# Fitting a nanobody to an Hpt domain

The nanobody covers a patch of helices and two loops on an Hpt domain-containing protein from Devosiaceae, a surface that mixes hydrophobic, small polar and acidic side chains. All structures and binding effects here are model predictions, and experiments might show otherwise.

Target sequence: MARSLEALFPAAYEAAARRRPIDLVHLAKQTLGDWALECEVMRMFDEVARTYFGRLEASTNSQELLVNLHALKGAASGVGAWGIVDMCKLAEHEVRQGDINPERIDDIAMTVEETRVFIAELLEDEPI

Starting nanobody: EVQLVESGGGLVQAGGSLRLSCVASGITNGLVPMAWYRQPPGNERDWVATIKIRSTDYADSVKGRFTVSRDNAKNTLYLQMNSLEPEDTATYYCWDGIRDIWGQGTLVTVSS

Backbone model:
Amino acid sequence: MARSLEALFPAAYEAAARRRPIDLVHLAKQTLGDWALECEVMRMFDEVARTYFGRLEASTNSQELLVNLHALKGAASGVGAWGIVDMCKLAEHEVRQGDINPERIDDIAMTVEETRVFIAELLEDEPI
Amino acid sequence: EVQLVESGGGLVQAGGSLRLSCVASGITNGLVPMAWYRQPPGNERDWVATIKIRSTDYADSVKGRFTVSRDNAKNTLYLQMNSLEPEDTATYYCWDGIRDIWGQGTLVTVSS
């Protein structure tokens, strides 16, 4: 096998891993390389992501927005979905400043869906 | 500084209609979540309706008669009130859910 980008350019490899919907390098470290556990963590996120985003959409004040952004951020962090984490952090900052762009919530929705599609495609070849 | 100014209140006969406006100055990013409340004379403020990011909720007492809408280009939240009843008499306030601020209110009087 040719030398991997990780071996030659570790910072660039880590940046590329963080650009995918899920950082599989992070997830492998968290699960000690147990692929079955990695799949289970991704399935759990796929199950809860719509519910947590639905709660975020239903928020009626800044307190609820912050609680629900934190919950979604926590779930996304567990699976290494850094795009969602970063958008939730930005949204939390905006809410604390007394201002949130409704388009921010649309951006989070799109990123959640991209992540769910990625999980579905990655796991479709995982038979019993 | 962010301010909310309600307008459009007045005297109306039972069965009539009014449209209230809430102009939000100093907001640049849209008008959600926001809500309408009302305070009948001598009573506490009661919730009327909330416009959320992707949906709107109404109190049971106004459902089907009142409609919330917004015009982000004008930074204005509207409350369309139809089939008004004397019990709808109140000072109506808008509330900004992000900044936790209130307008000064607009009086609606529904006569029999």

Numbering is sequential along each chain, not an antibody scheme. Target residues are always identified as such; all others belong to the binder. The starting nanobody is the first running best.

## 1. G97S and R99K

What happens when CDR3 takes G97S and R99K?

Predicted binding is greatly reduced. Originally, G97 forms a backbone-to-backbone hydrogen bond with target S62, while R99 bonds to the backbone of target G98 and forms a salt bridge with target D99. The variant has no reliable placement, so the two effects cannot be separated. Neither substitution is kept.

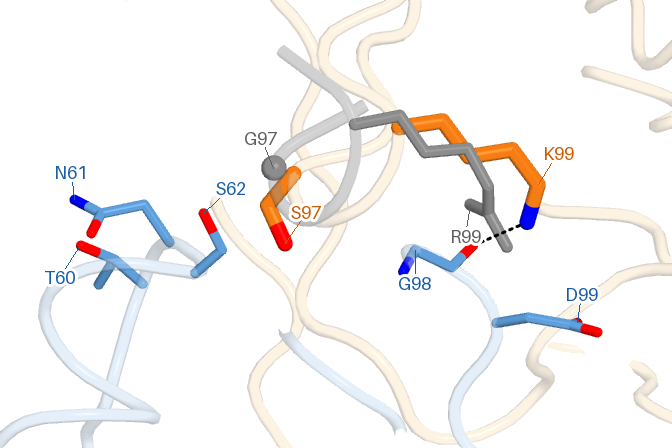
G97S and R99K near target S62, G98 and D99, with old side chains gray, new ones orange and target residues blue. In every panel, a dashed line is a polar contact in that particular model; some don't hold up in repeat predictions, and the text doesn't count them.

## 2. G30Q, T50N and I53L

How does G30Q in CDR1 fare with T50N and I53L in CDR2?

Together they improve predicted binding, giving a new running best. Q30 rests against target P102, which glycine only grazes, and L53 reaches target L65 as well as target I105. Position 50 still just brushes target T60. Elsewhere, P33 gains target L65 and W95 gains target T60. Broader packing may explain the gain, though no single substitution can be credited.

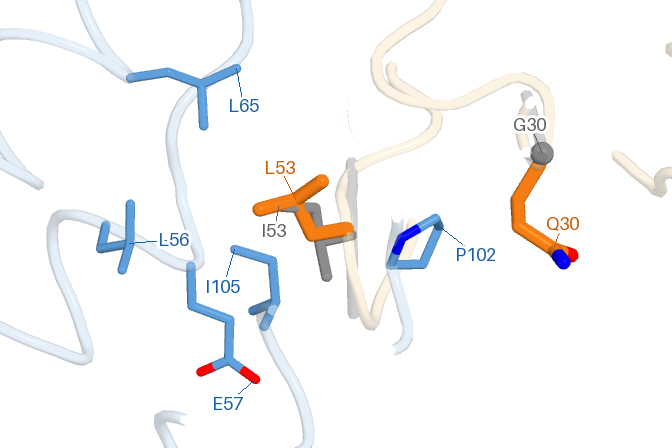
I53L and G30Q beside target L65, P102 and I105.

## 3. P33I and R99K

What follows from P33I in CDR1 and R99K in CDR3?

The pair is predicted to strengthen binding and is carried forward. Like proline, I33 lies against target T60 and L65, and K99 retains arginine's hydrogen bond to the backbone of target G98. V32 gains target I100, while I98 gains target D99 but loses a backbone hydrogen bond to target S62. These contacts do not clearly explain the improvement. Since lysine is tolerated here, G97S becomes the likelier problem in variant 1.

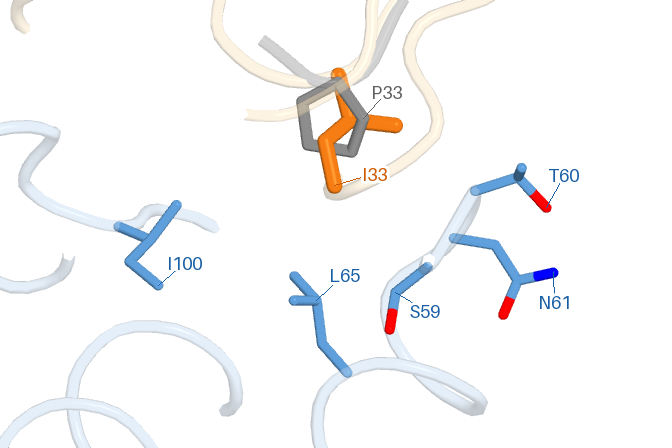
P33I beside target S59, T60 and L65.

## 4. R54Y and I98Y

What do two tyrosines, R54Y in CDR2 and I98Y in CDR3, do?

They sharply reduce predicted binding and are dropped. In the running best, R54 forms salt bridges with target E57 and D106, and I98 lies along target G98, D99 and I100. No dependable complex emerges for the variant. Losing the positive charge, crowding the loop with a ring, or both could be responsible.

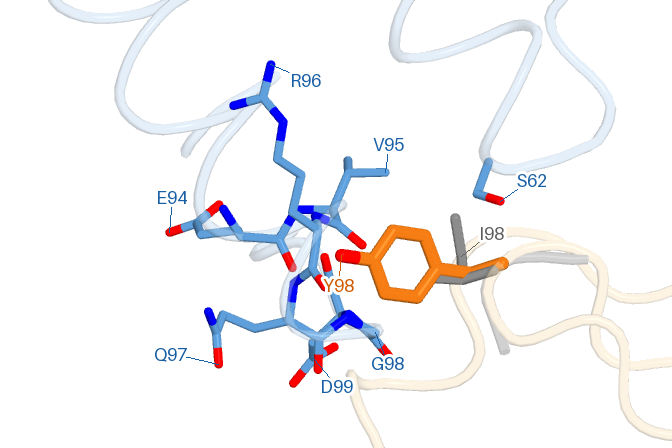
I98Y overlaid on the earlier pose, near target S62, V95 and G98.

## 5. N50Y and I98R

How does the design respond to N50Y in CDR2 with I98R in CDR3?

Predicted binding falls steeply, and the running best stands. N50 scarcely reaches target T60, and tyrosine needs much more room. Arginine puts a long, charged chain where I98 meets the target loop around I100. Either could disturb the fit, but the variant's position is too uncertain to tell.

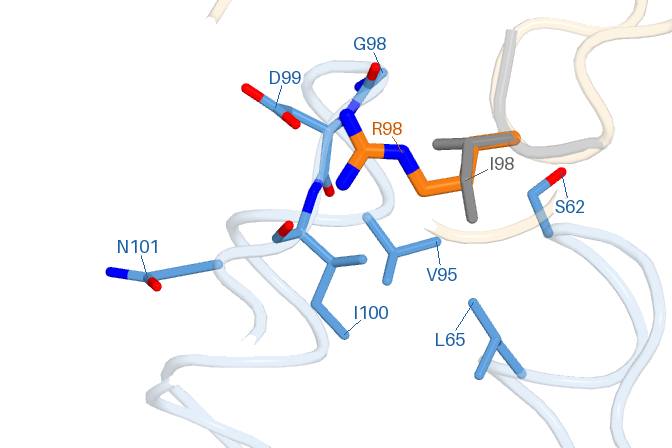
I98R overlaid on the earlier pose, near target G98, D99 and I100.

## 6. I33D, G97N and K99M

What is the effect of I33D in CDR1 with G97N and K99M in CDR3?

The trio is predicted to weaken binding greatly and is discarded. Aspartate brings charge to where I33 meets target T60 and hydrophobic L65. Asparagine may constrain the backbone that bonds to target S62, and methionine's side chain cannot donate lysine's hydrogen bond to target G98. With no trustworthy pose, all three remain suspects.

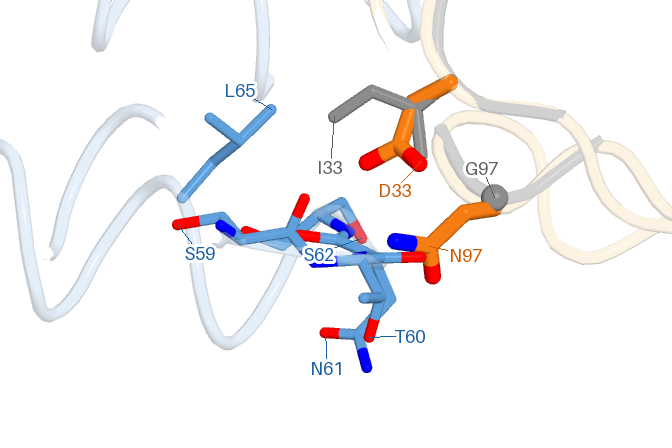
I33D and G97N overlaid on the earlier pose, near target T60, S62 and L65.

## 7. N29D and I33P

What if CDR1 takes N29D and the reversion I33P?

Predicted binding is much reduced, so neither stays. The variant finds no convincing placement. Proline covers target T60 and L65 in variant 2, as isoleucine does now, which points suspicion toward N29D. N29 sits at the edge of target D99, where another negative charge could be repelled.

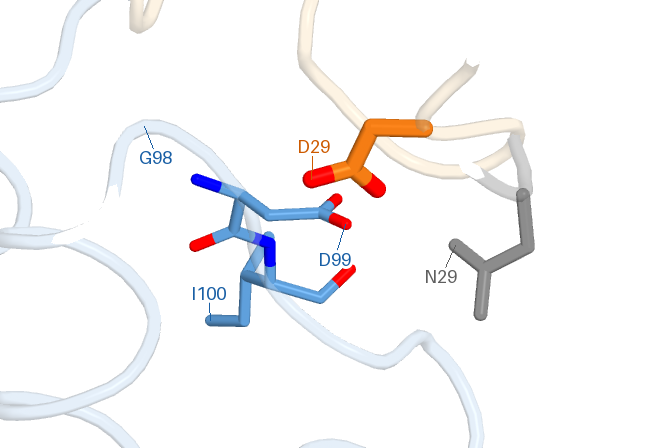
N29D overlaid on the earlier pose, near target G98, D99 and I100.

## 8. Q30N and K52R

How do Q30N in CDR1 and K52R in CDR2 compare with the running best?

They weaken predicted binding severely and are set aside. Q30 contacts target P102, and K52 lies against target A58 and T60; their replacements cannot be placed reliably. Both substitutions preserve chemical class, so reach or shape may be the issue.

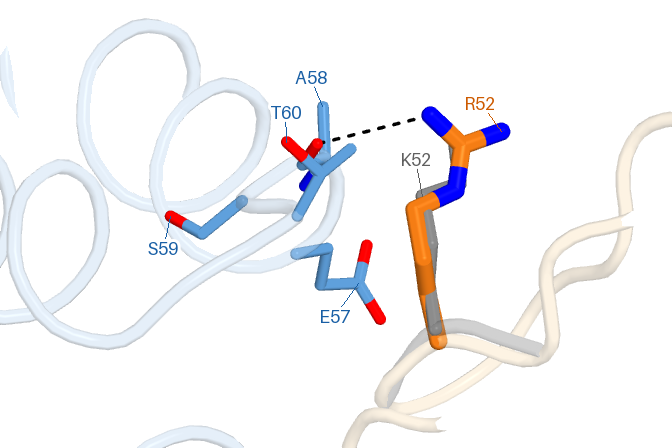
K52R beside target E57, A58 and T60.

## 9. Q30G and L53I

What comes of Q30G in CDR1 and L53I in CDR2, both returns to starting residues?

Predicted binding is greatly improved, and this becomes the running best. I53 keeps leucine's contacts with target L56 and I105 and adds target E57. G30 only skims target D99 and P102, but T28 and N29 gain hydrogen bonds to target D99, while I98 loses its contact there. Glycine's flexibility may let CDR1 settle against this loop, although its effect is not isolated.

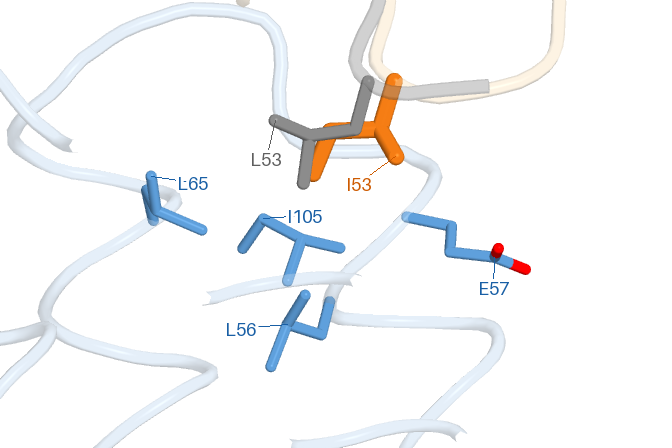
L53I among target L56, E57, L65 and I105.

## 10. N29H and N50H

What do two histidines, N29H in CDR1 and N50H in CDR2, change?

Predicted binding is reduced, and both asparagines stay. H29 touches target I100, N101 and P102 but preserves only part of N29's hydrogen bonding with target D99. H50 gains packing and a hydrogen bond at target T60, which K52 no longer contacts. The added contacts apparently fail to repay those lost.

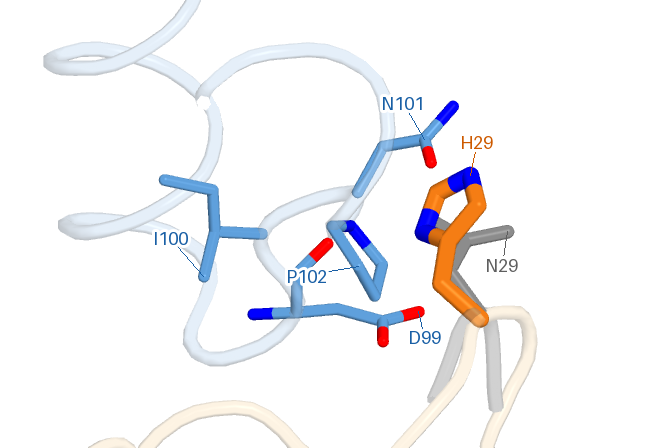
N29H beside target D99, I100, N101 and P102.

## 11. G30R, I53L and K99R

How does one substitution per CDR, G30R, I53L and K99R, play out?

A large drop in predicted binding leaves the running best in place. R30 lies against target N101 and P102, but N29 loses its hydrogen bonds to target D99. L53 gives up target E57, and R99 trades lysine's salt bridge with target D99 for contacts with target G98. As in variant 9, engagement of that aspartate seems important.

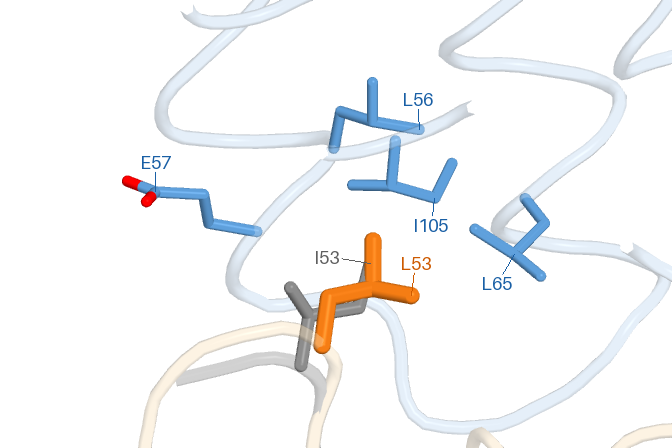
I53L among target L56, E57, L65 and I105.

## 12. R54N and G97Y

What results from R54N in CDR2 with G97Y in CDR3?

Binding is predicted to be far weaker, and the pair is rejected. Short, neutral asparagine cannot reproduce R54's salt bridges with target E57 and D106, while tyrosine adds bulk where G97 bonds to target S62. Either might explain why no credible complex appears.

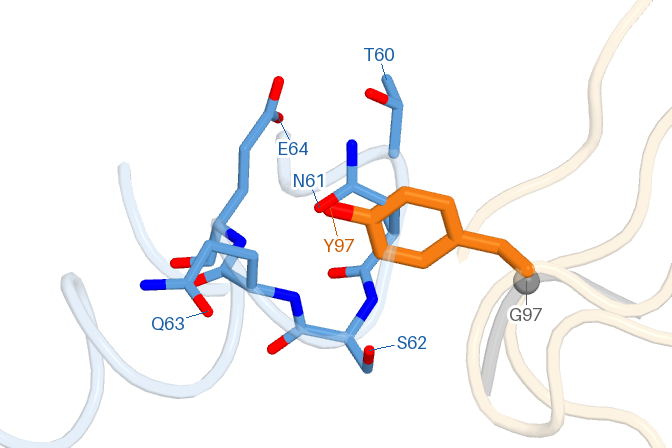
G97Y overlaid on the earlier pose, near target T60, N61 and S62.

## 13. N29R and I98V

Where do N29R in CDR1 and I98V in CDR3 lead?

They greatly reduce predicted binding and are not retained. Although arginine complements the charge of target D99, it may be too long to recreate N29's hydrogen bonds. Valine trims the side chain that meets target S62, G98 and I100. The pose is too uncertain to test either explanation.

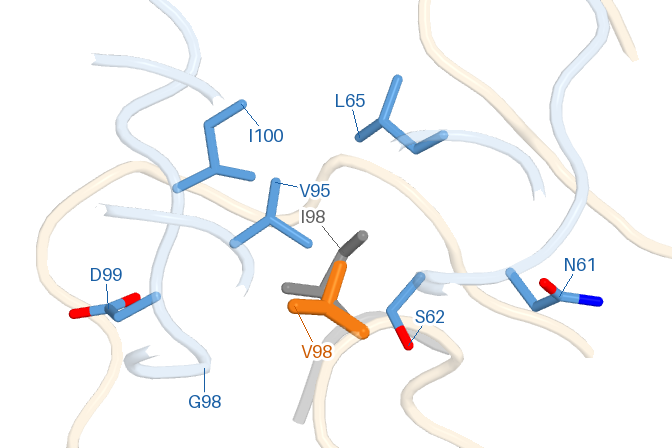
I98V overlaid on the earlier pose, near target S62, G98 and I100.

## 14. T28S and V32A

What happens with two smaller CDR1 residues, T28S and V32A?

Predicted binding drops sharply, so the running best is unchanged. S28 lacks threonine's hydrogen bond to target D99 despite keeping a hydroxyl. A32 hardly reaches target I100 and P102, which valine covers, and I53 loses target E57. The branched side chains may both fill space and position the loop.

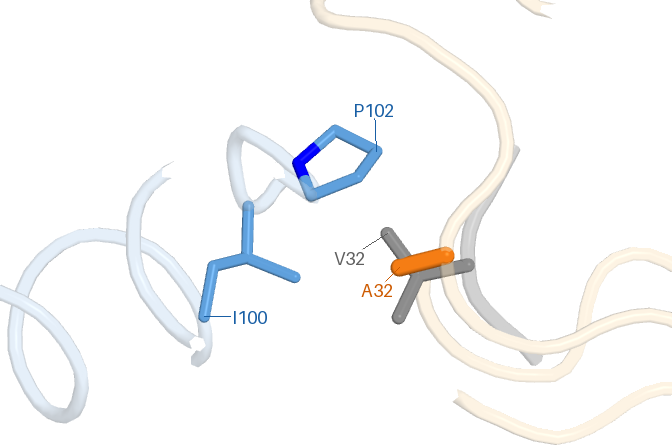
V32A beside target I100 and P102.

## 15. I53Y and G97T

How does I53Y in CDR2 combine with G97T in CDR3?

The combination is predicted to weaken binding and is not adopted. Y53 hydrogen-bonds to target D106 but leaves target L56. T97 contacts target N61 and bonds to the backbone of target T60 instead of target S62. N29 also loses a hydrogen bond to target D99. The interface accommodates both residues, but the new polar contacts seem a poor exchange.

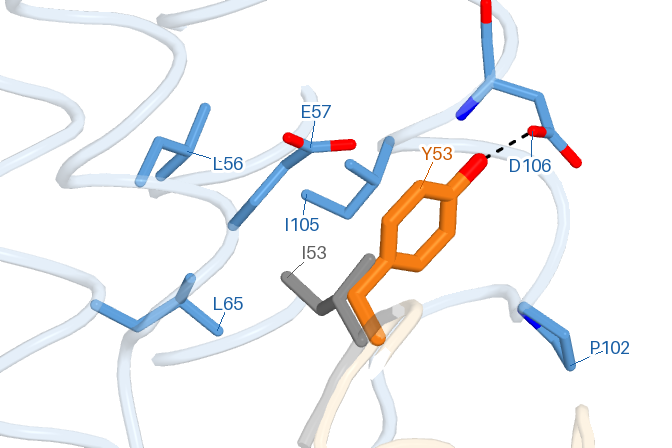
I53Y near target L56, E57, I105 and D106.

## 16. V32L and I53A

What if V32L enlarges a CDR1 side chain while I53A shrinks one in CDR2?

Predicted binding is heavily reduced, and neither is kept. The nanobody shifts, leaving neither position in steady contact, whereas V32 covers target I100 and P102 and I53 covers target L56, E57 and I105. N29 and R54 lose contacts too. Hydrophobic character alone appears insufficient without a matching size.

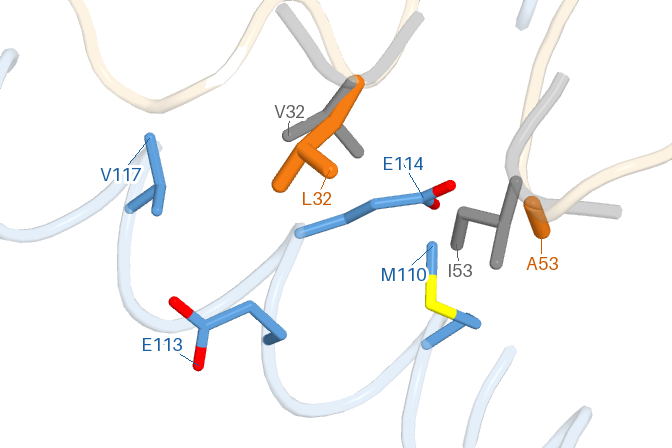
I53A and V32L with the old binder overlaid on the new pose, showing target M110, E113, E114 and V117.

## 17. V32I and I53H

What do V32I in CDR1 and I53H in CDR2 bring?

They reduce predicted binding, and the running best holds. I32 meets target I105 instead of target I100 and P102. H53 gains a hydrogen bond to target D106 but loses target L56, and R54 stops packing against target E57. As with tyrosine at 53, a polar bond may not compensate for lost hydrophobic contact.

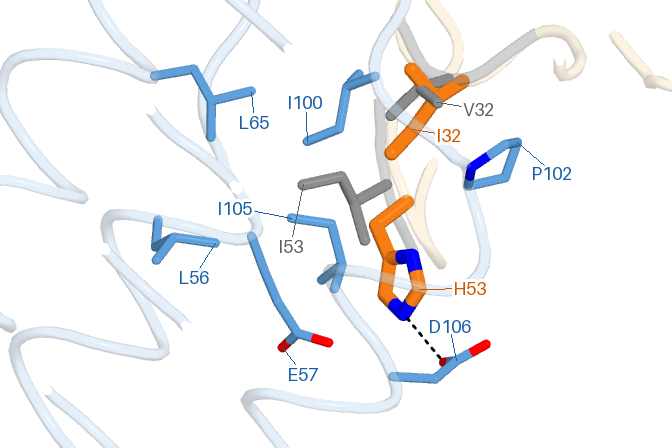
I53H and V32I near target L56, I100, P102, I105 and D106.

## The overall best and what the target wants

Variant 9 is the overall best. It differs from the start by P33I, T50N and R99K, and its predicted binding is greatly improved, with a confidently modelled interface.

Final nanobody: EVQLVESGGGLVQAGGSLRLSCVASGITNGLVIMAWYRQPPGNERDWVANIKIRSTDYADSVKGRFTVSRDNAKNTLYLQMNSLEPEDTATYYCWDGIKDIWGQGTLVTVSS

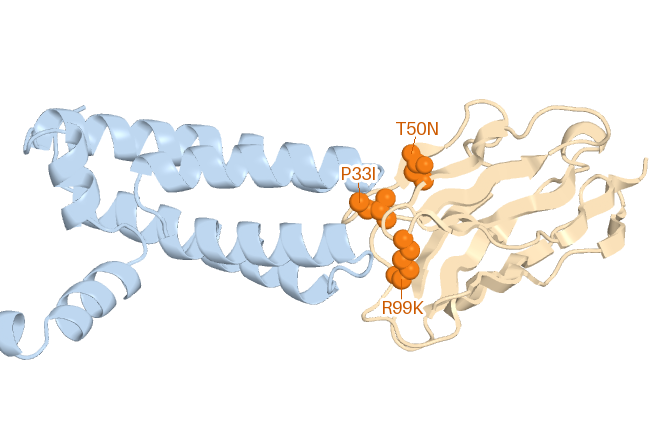
The final complex, with the target pale blue, the binder pale orange and side chains that differ from the start as orange spheres.

The predictions favor a binder that surrounds target D99 with hydrogen bonds from T28 and N29 and a salt bridge from K99, with glycine at 30. They also favor positively charged R54 reaching target E57 and D106.

Medium-sized, branched hydrophobic residues supply much of the packing: V32 on target I100 and P102, I33 on target S59 and T60, I53 on target L56 and I105, and I98 between the target's two loops. K52 and W95 border the loop containing target T60, and G97 pairs with the backbone of target S62.

The predictions disfavor replacing N29, removing the charge at 54, adding a side chain at 97, and reshaping 32, 53 or 98, even when a new hydrogen bond results. Because every variant combines substitutions, these preferences for individual positions remain inferences.